Researcher: The target is a DUF3143 domain-containing protein from Synechocystis.

Its sequence is: MSLPAPETPLYNHPLPQLERWLMTLGCQQNRGDRHCWFLKQGDWDAELSLDTEELVVCYFPHQQQRKVVRSFKYSLSRQDVEAAVLEGP

The starting nanobody, numbered sequentially along the chain, is: QVQLQESGGGLVQAGESLRLSCAASGGTSSIKGMGWFRQAPGKEREFVASIDVRLGSTYAMDFVKGRFTISRDNSKNTLYLQMNSLKPEDTAVYYCAAINRPGGVLKASEYDYWGQGTQVTVSS

Backbone model:
């Protein structure tokens, strides 16, 4: 199933399309919690949660102890959220 | 020149709520982000939360998640911090700040404009 156009708001993605999108970013789904996803990058790791009201991203910078939480409303476009998530903390 | 004015601070009991406001005025079209910092006596100013003006996405330290909510009224250039379930550890001067660039986790040294601060005191 192909993804909607990149400018499509996240709330216009059925759950399987959101899951496909996260897989294309390199995220791994948590086997014990299907709405929780992990992303590993060179300088940081992230835990992404498909919460009821928002996409929540918790960043774990490799050189710092404090976690940073970022939240995105589902009314945002997929392309904007993707770019912002991949910027990192 | 961008000017920031905080309001809404005060003395409250532990477990109560406060809502802080920060009105931005002046050349506000250059503002790309707004945020809250706090400084307790004898401590360094620490980041609390911020919001991206274009996306409306938020950043927050994990110690405030679930208790504090940052929001912004784009039409009024006003930043808010809703603080629920306040603890004595939250006692500090809270500062509004603004930055001319978008981005991730923000250090105080990166912010271009600052308010004068508003005192929040949480008694046990």
């Amino acid at each position: 199933m192909s993804l909607p156009a990149p400018e499509t708001p996240l709330y216009n993605h059925p759950l399987p399309q959101l899951e496909r999108w996260l897989m294309t970013l390199g995220c791994q789904q948590n086997r014990g919690d299907r709405h929780c996803w992990f992303l590993k990058q060179g300088d940081w790791d992230a835990e992404l949660s498909l919460d009821t009201e928002e996409l929540v991203v918790c960043y774990f910078p490799h050189q710092q102890q404090r976690k940073v939480v970022r939240s995105f409303k589902y009314s945002l476009s997929r392309q904007d959220v993707e770019a912002a998530v991949l910027e990192g903390p | 020149q961008v000017q920031l004015q905080e309001s809404g601070g005060g003395l409250v009991q532990a477990g109560e709520s406060l809502r802080l406001s920060c009105a931005a005025s002046g050349g506000t079209s250059s503002i790309k982000g707004m945020g809250w910092f706090r400084q307790a006596p004898g401590k360094e100013r620490e980041f609390v939360a911020s919001i991206d003006v274009r996306l409306g996405s938020t950043y927050a330290m994990d110690f405030v998640k679930g208790r504090f909510t940052i929001s912004r009224d784009n039409s009024k250039n006003t930043l808010y911090l809703q603080m629920n379930s306040l603890k004595p550890e939250d006692t500090a001067v809270y500062y509004c700040a603004a930055i001319n660039r978008p981005g991730g986790v923000l250090k105080a040294s990166e912010y271009d404009y600052w308010g004068q601060g508003t005192q929040v005191t949480v008694s046990s």

Modeller: Every structure and outcome here is a computed prediction, with nothing measured in a lab.

Researcher: What does T58A do? In the binder's CDR2, T58 forms a backbone-to-backbone hydrogen bond with the target's S71.

Modeller: The modelled interface deteriorates, and the candidate has no reliable docked position. Alanine keeps the backbone groups needed for that bond, so the contact does not explain the loss. A larger side chain may help hold this stretch in shape.

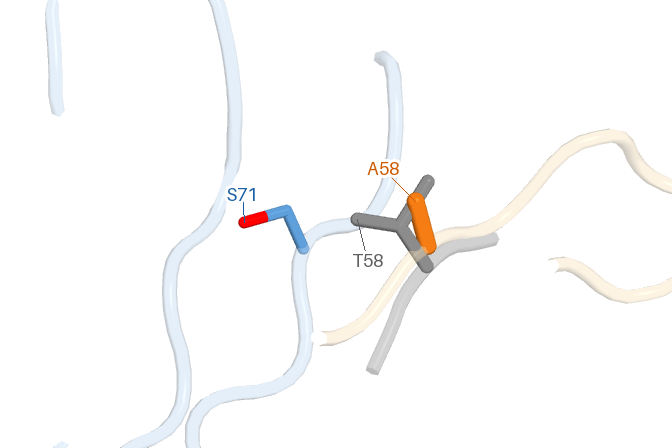
T58A overlaid on the earlier pose near target S71, with the old side chain gray, the new one orange and target residues blue. Only one of the repeated predictions is pictured each time, with dashes for its possible hydrogen bonds; the text goes by what most predictions agree on, which may be fewer bonds.

Researcher: And T58L, at the same position opposite the target's S71?

Modeller: The modelled interface is about as good as before, so T58 stays. Leucine preserves the backbone bond, while the binder's L55 and L106 gain contacts with the target's L76 and P89, respectively. The threonine hydroxyl appears dispensable.

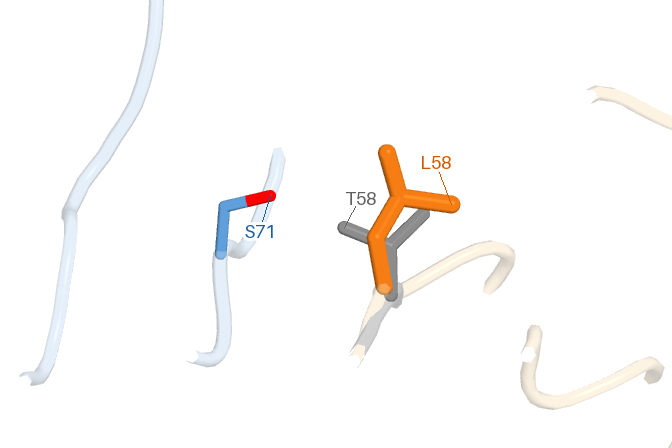
T58L beside the target's S71.

Researcher: The binder's R54, also in CDR2, forms a salt bridge with the target's D80. What happens with R54T?

Modeller: Predicted binding is essentially unchanged, and the starting design remains the best design so far. Threonine is short and uncharged and makes no lasting contact with the target, so the salt bridge seems to contribute little at this stage.

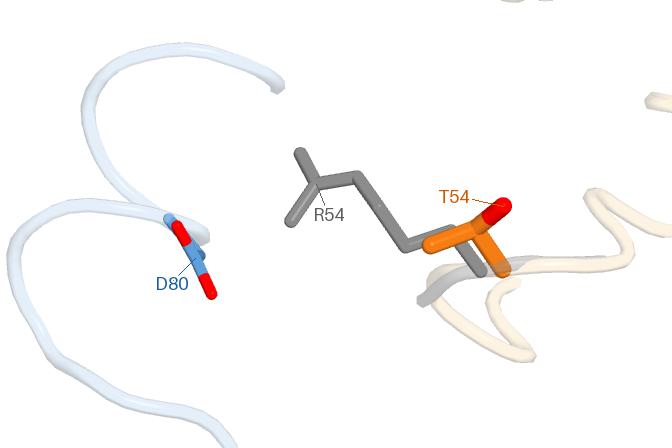
R54T with the target's D80.

Researcher: What about R54A+S57Q+Y59E? Besides the R54 bridge, this CDR2 set involves S57, which rests against the target's F72, and Y59, which lies against the target's R70 and hydrogen-bonds to it.

Modeller: This candidate is expected to be a weaker binder, and its placement on the target is uncertain. Glutamate could in principle pair with the target's R70, but it gives up a broad aromatic surface. With the substitutions made together, none can be singled out.

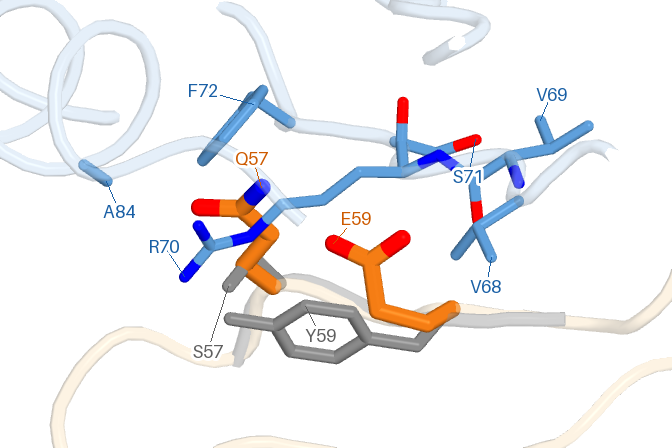
Y59E and S57Q overlaid on the earlier pose, with target residues V68 through F72 and A84.

Researcher: Suppose only the serine against the target's F72 changes, as S57A.

Modeller: The modelled interface deteriorates, leaving no dependable binding arrangement. Alanine is nearly the same size as serine, so crowding is unlikely. The missing hydroxyl is the more plausible cause.

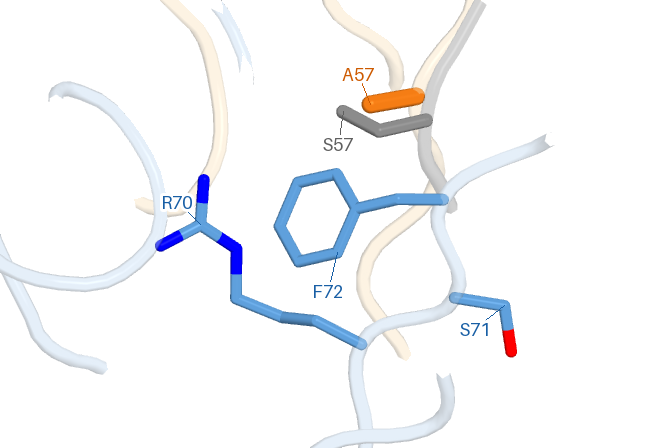
S57A with the target's R70, S71 and F72.

Researcher: How does D52N+R54A+V105P fare? R54 has its bridge to the target's D80, while D52 in CDR2 and V105 in CDR3 make no steady contact.

Modeller: It is expected to be a weaker binder, with no trustworthy pose. It removes charges from CDR2 and restricts the CDR3 backbone with proline. Either could disturb the binding loops, but their effects cannot be separated here.

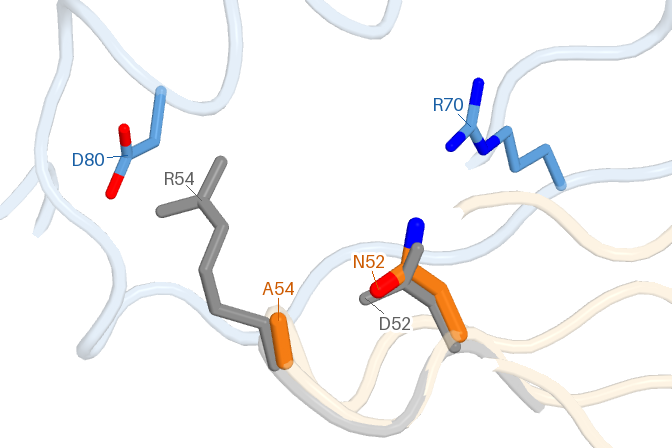
R54A and D52N overlaid on the earlier pose, with the target's R70 and D80.

Researcher: And D52N+V105P+E110D? E110 is in CDR3, and none of these binder residues is in sustained contact with the target.

Modeller: Again the modelled interface deteriorates and the docking is unresolved, even with R54 intact. This candidate shares D52N+V105P with the previous one, which casts suspicion on that pair, perhaps through loop shape. Direct contacts offer no explanation.

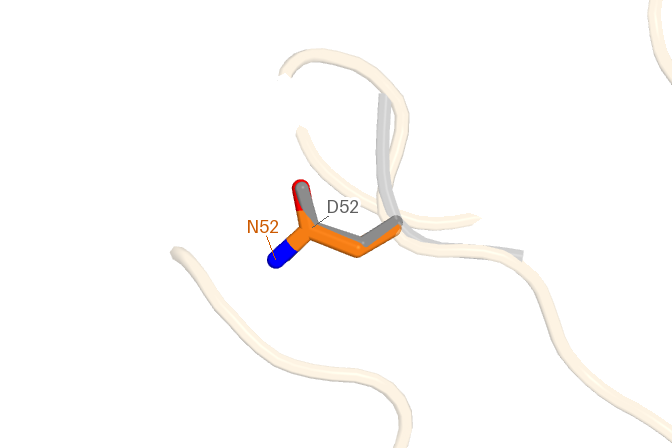
D52N overlaid on the earlier pose, with no target residue near enough to draw.

Researcher: What does S57R do to the spot against the target's F72?

Modeller: It gives what is expected to be a weaker binder, with no settled placement. Arginine loses the hydroxyl, as alanine does, and adds a long, positive side chain near the target's R70, where both bulk and charge may be unwelcome.

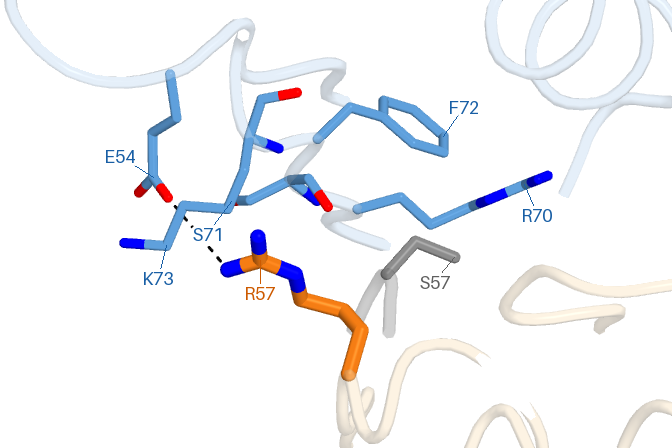
S57R with the target's E54, R70, S71, F72 and K73.

Researcher: In the binder's CDR3, G104 just grazes the target's P89. What about G104S?

Modeller: The modelled interface improves greatly, and this becomes the best design so far. The serine itself has no steady target contact. Instead, the binder's framework engages more closely: M61 meets the target's V68, and D62 forms a backbone-to-backbone hydrogen bond with the target's K67. Serine is less flexible than glycine, so it may steady CDR3 and help the neighbouring surface settle.

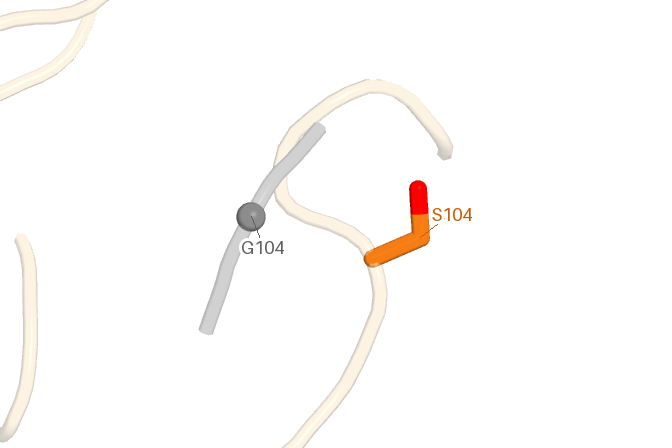
G104S, with the old binder overlaid on the new pose and no target residue near enough to draw.

Researcher: With S104 in place, the binder's Y59 lies against the target's V68, R70 and P89 and hydrogen-bonds to R70. What does Y59V do?

Modeller: That candidate is expected to be a weaker binder. Valine touches only the target's R70, without the hydrogen bond. The binder's M61 also loses the target's V68, and S57 loses a hydrogen bond it makes to R70 in the best design so far. Valine is probably too short to span the patch that the ring covers.

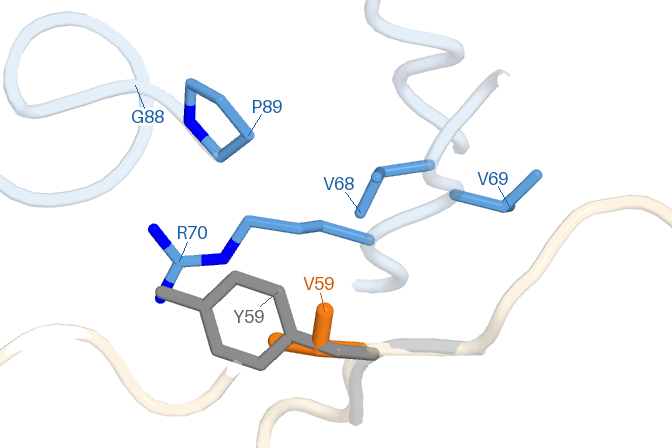
Y59V with the target's V68, V69, R70, G88 and P89.

Researcher: What about V105P alone on the G104S design? This CDR3 valine has no persistent contact with the target.

Modeller: The modelled interface deteriorates sharply, and no reliable pose emerges. There is no direct contact to lose, so proline may be forcing a loop shape that fits poorly in this design.

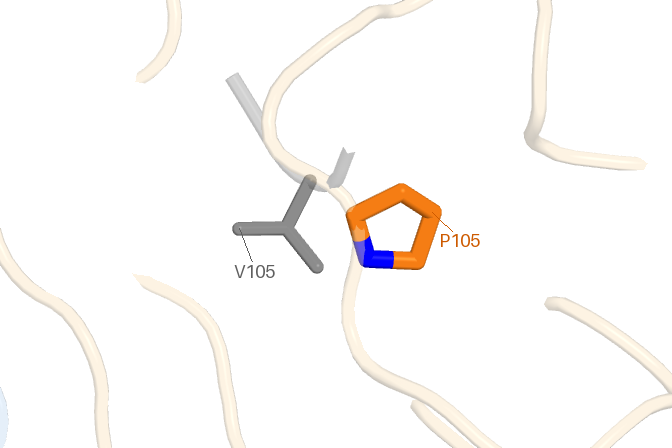
V105P, with no target residue near enough to draw.

Researcher: The binder's S57 now hydrogen-bonds to the target's R70 as well as touching F72. How does S57T fare?

Modeller: It is expected to be a much weaker binder. Yet threonine keeps both interactions, and the binder's L106 gains contact with the target's P89, so the contacts do not account for the drop. The extra methyl group may strain a tight site, suggesting that a hydroxyl alone is not enough.

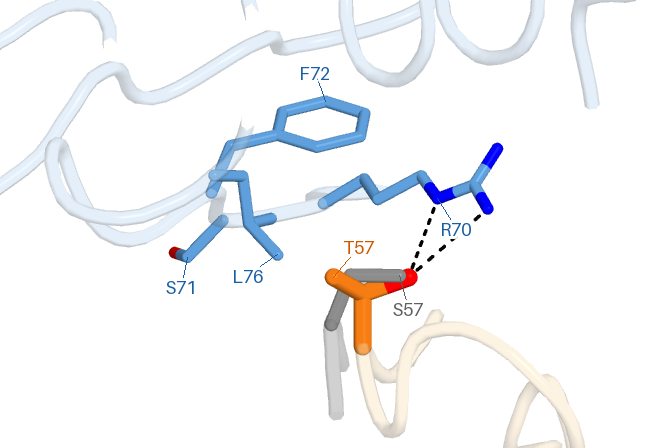
S57T with the target's R70, S71, F72 and L76.

Researcher: Consider R54K+Y59F+V105P. R54 pairs with the target's D80, Y59 covers the target's V68, R70 and P89 with a hydrogen bond to R70, and V105 has no steady contact.

Modeller: The modelled interface improves, making this the best design so far, with all of these substitutions carried forward. The binder's F59 loses the hydrogen bond but keeps the packing and also reaches the target's own Y59. Neither K54 nor P105 holds a target contact, while the binder's K65 and L106 now meet the target's V69 and P89, respectively.

Phenylalanine plausibly suits this largely nonpolar patch, though this candidate cannot assign credit. It does show that the effect of V105P depends on the surrounding sequence.

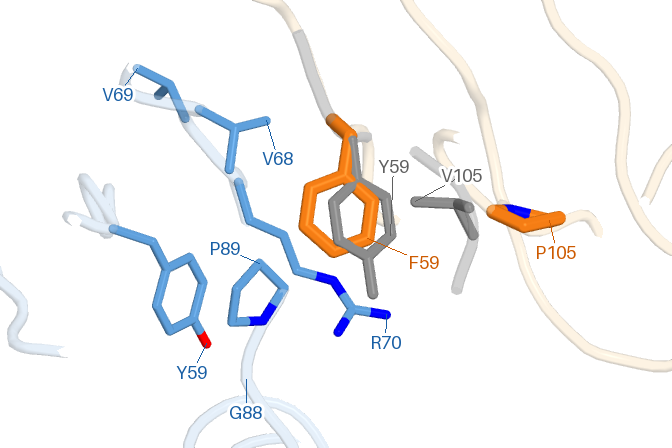
Y59F and V105P, with the target's Y59, V68, V69, R70, G88 and P89.

Researcher: On that design, S57 still bonds to the target's R70 and sits against F72. What does S57F do?

Modeller: The modelled interface deteriorates severely, with no dependable docking. An aromatic neighbour for the target's F72 might sound attractive, but phenylalanine cannot make serine's side-chain hydrogen bond and probably does not fit the space.

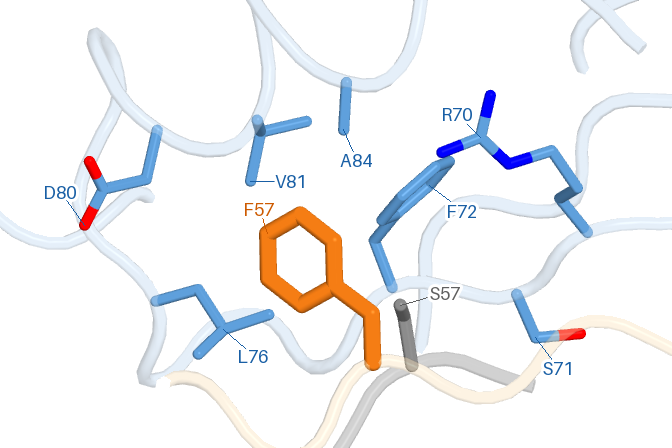
S57F with the target's R70, S71, F72, L76, D80, V81 and A84.

Researcher: And F59V, replacing the binder's ring that contacts the target's Y59, V68, R70 and P89?

Modeller: A much weaker binder is expected, and its position on the target is uncertain. As with Y59V, a small hydrophobic side chain seems unable to stand in for the ring.

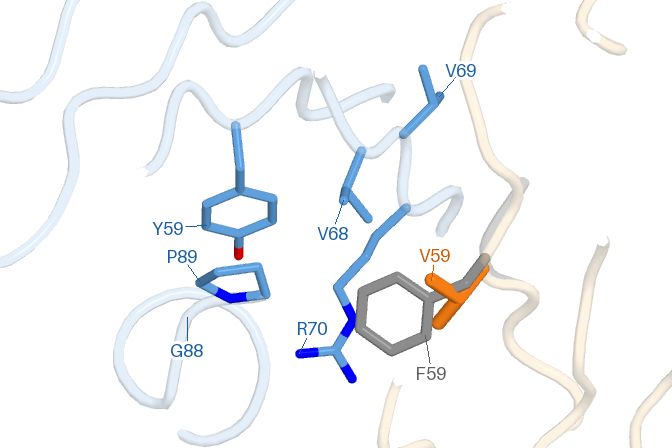
F59V with the target's Y59, V68, V69, R70, G88 and P89.

Researcher: The binder's S104 in CDR3 only brushes the target's R70. What happens with S104P?

Modeller: The modelled interface deteriorates greatly, and the candidate finds no convincing pose. If serine helps by steadying the loop, rigidity alone is not sufficient. Proline removes the hydroxyl and backbone NH and, directly before P105, may lock in an unsuitable shape.

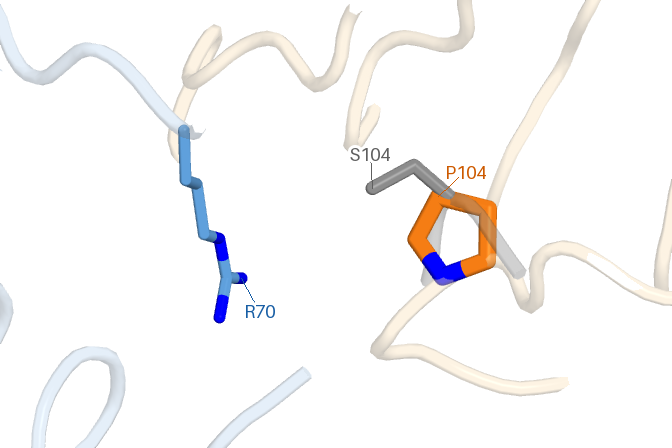
S104P with the target's R70.

Researcher: What about F59L, at the binder position facing the target's Y59, V68, R70 and P89?

Modeller: This is expected to be a far weaker binder. Leucine still touches the target's V68, R70 and P89 but misses its Y59. The binder's S57 loses its bond to R70 and K65 loses the target's V69, although K54 gains a salt bridge with the target's D80. A flat aromatic ring seems to matter beyond simple hydrophobicity, perhaps by lying along the arginine and supporting nearby contacts.

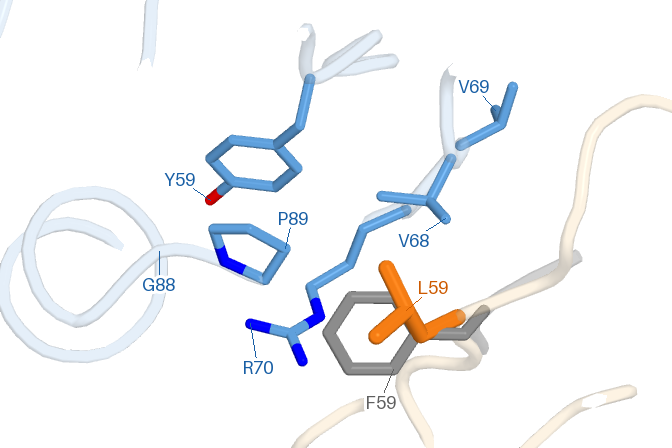
F59L with the target's Y59, V68, V69, R70, G88 and P89.

Researcher: In the best design so far, the binder's K54 has no stable target contact. What does K54R do?

Modeller: It is expected to be a stronger binder and becomes the best design so far. Restoring arginine brings back the salt bridge with the target's D80, probably because its longer reach and broad charged group engage the carboxylate more readily. Since R54T made little difference earlier, the benefit seems to depend on the rest of the interface.

This candidate also differs from the one with V105P alone on the G104S design only by Y59F. That isolates phenylalanine as helpful when P105 is present.

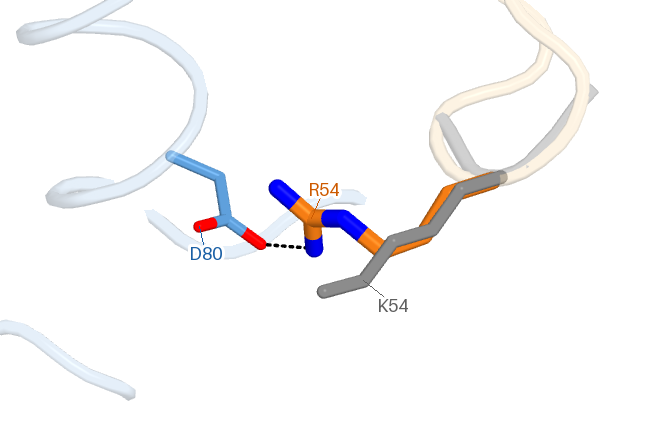
K54R with the target's D80.

Researcher: And T58I, where the binder's threonine makes its backbone bond with the target's S71?

Modeller: The modelled interface deteriorates sharply, with no reliable placement, so T58 stays. Isoleucine branches like threonine and matches the size of leucine, which was tolerated in the starting design. Its exact shape or the changed background may matter, but the contacts do not say which.

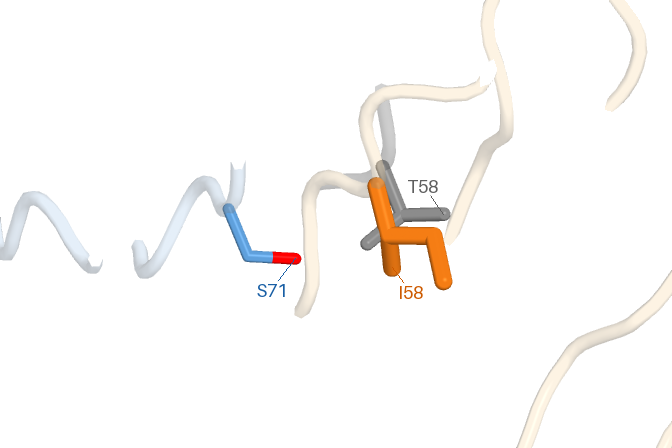
T58I beside the target's S71.

Researcher: Which design comes out best overall?

Modeller: The one carrying Y59F+G104S+V105P, with arginine back at position 54. It is expected to be a much stronger binder than the start, and its interface is predicted with confidence.

Its sequence is: QVQLQESGGGLVQAGESLRLSCAASGGTSSIKGMGWFRQAPGKEREFVASIDVRLGSTFAMDFVKGRFTISRDNSKNTLYLQMNSLKPEDTAVYYCAAINRPGSPLKASEYDYWGQGTQVTVSS

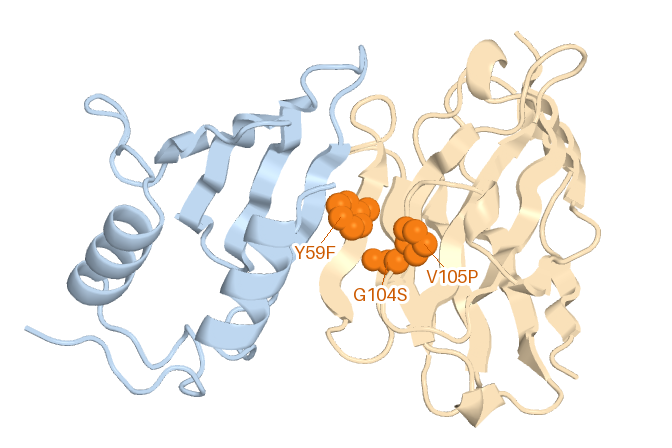
The final complex, with the target pale blue, the binder pale orange and side chains that differ from the start as orange spheres.

Researcher: What does this target want from a binder?

Modeller: The predictions favor a binder that runs alongside the target's strand, with T58, A60 and D62 making backbone hydrogen bonds to the target's S71, V69 and K67. Binder position 59 needs an aromatic ring, with phenylalanine preferred alongside P105, to cover the target's Y59, V68, R70 and P89. Position 57 favors serine, small enough to sit by the target's F72 while bonding to R70. Arginine at 54 pairs with the target's D80, with L55 beside it. The binder's M61, F63, K65 and L106 add packing around the target's R66, V68, V69 and P89.

In CDR3, serine at 104 brings a large predicted gain, apparently indirectly, while proline at 105 is supported only together with F59. The predictions argue against valine or leucine at 59, any of the tested replacements for S57, alanine or isoleucine at 58, and proline at 104.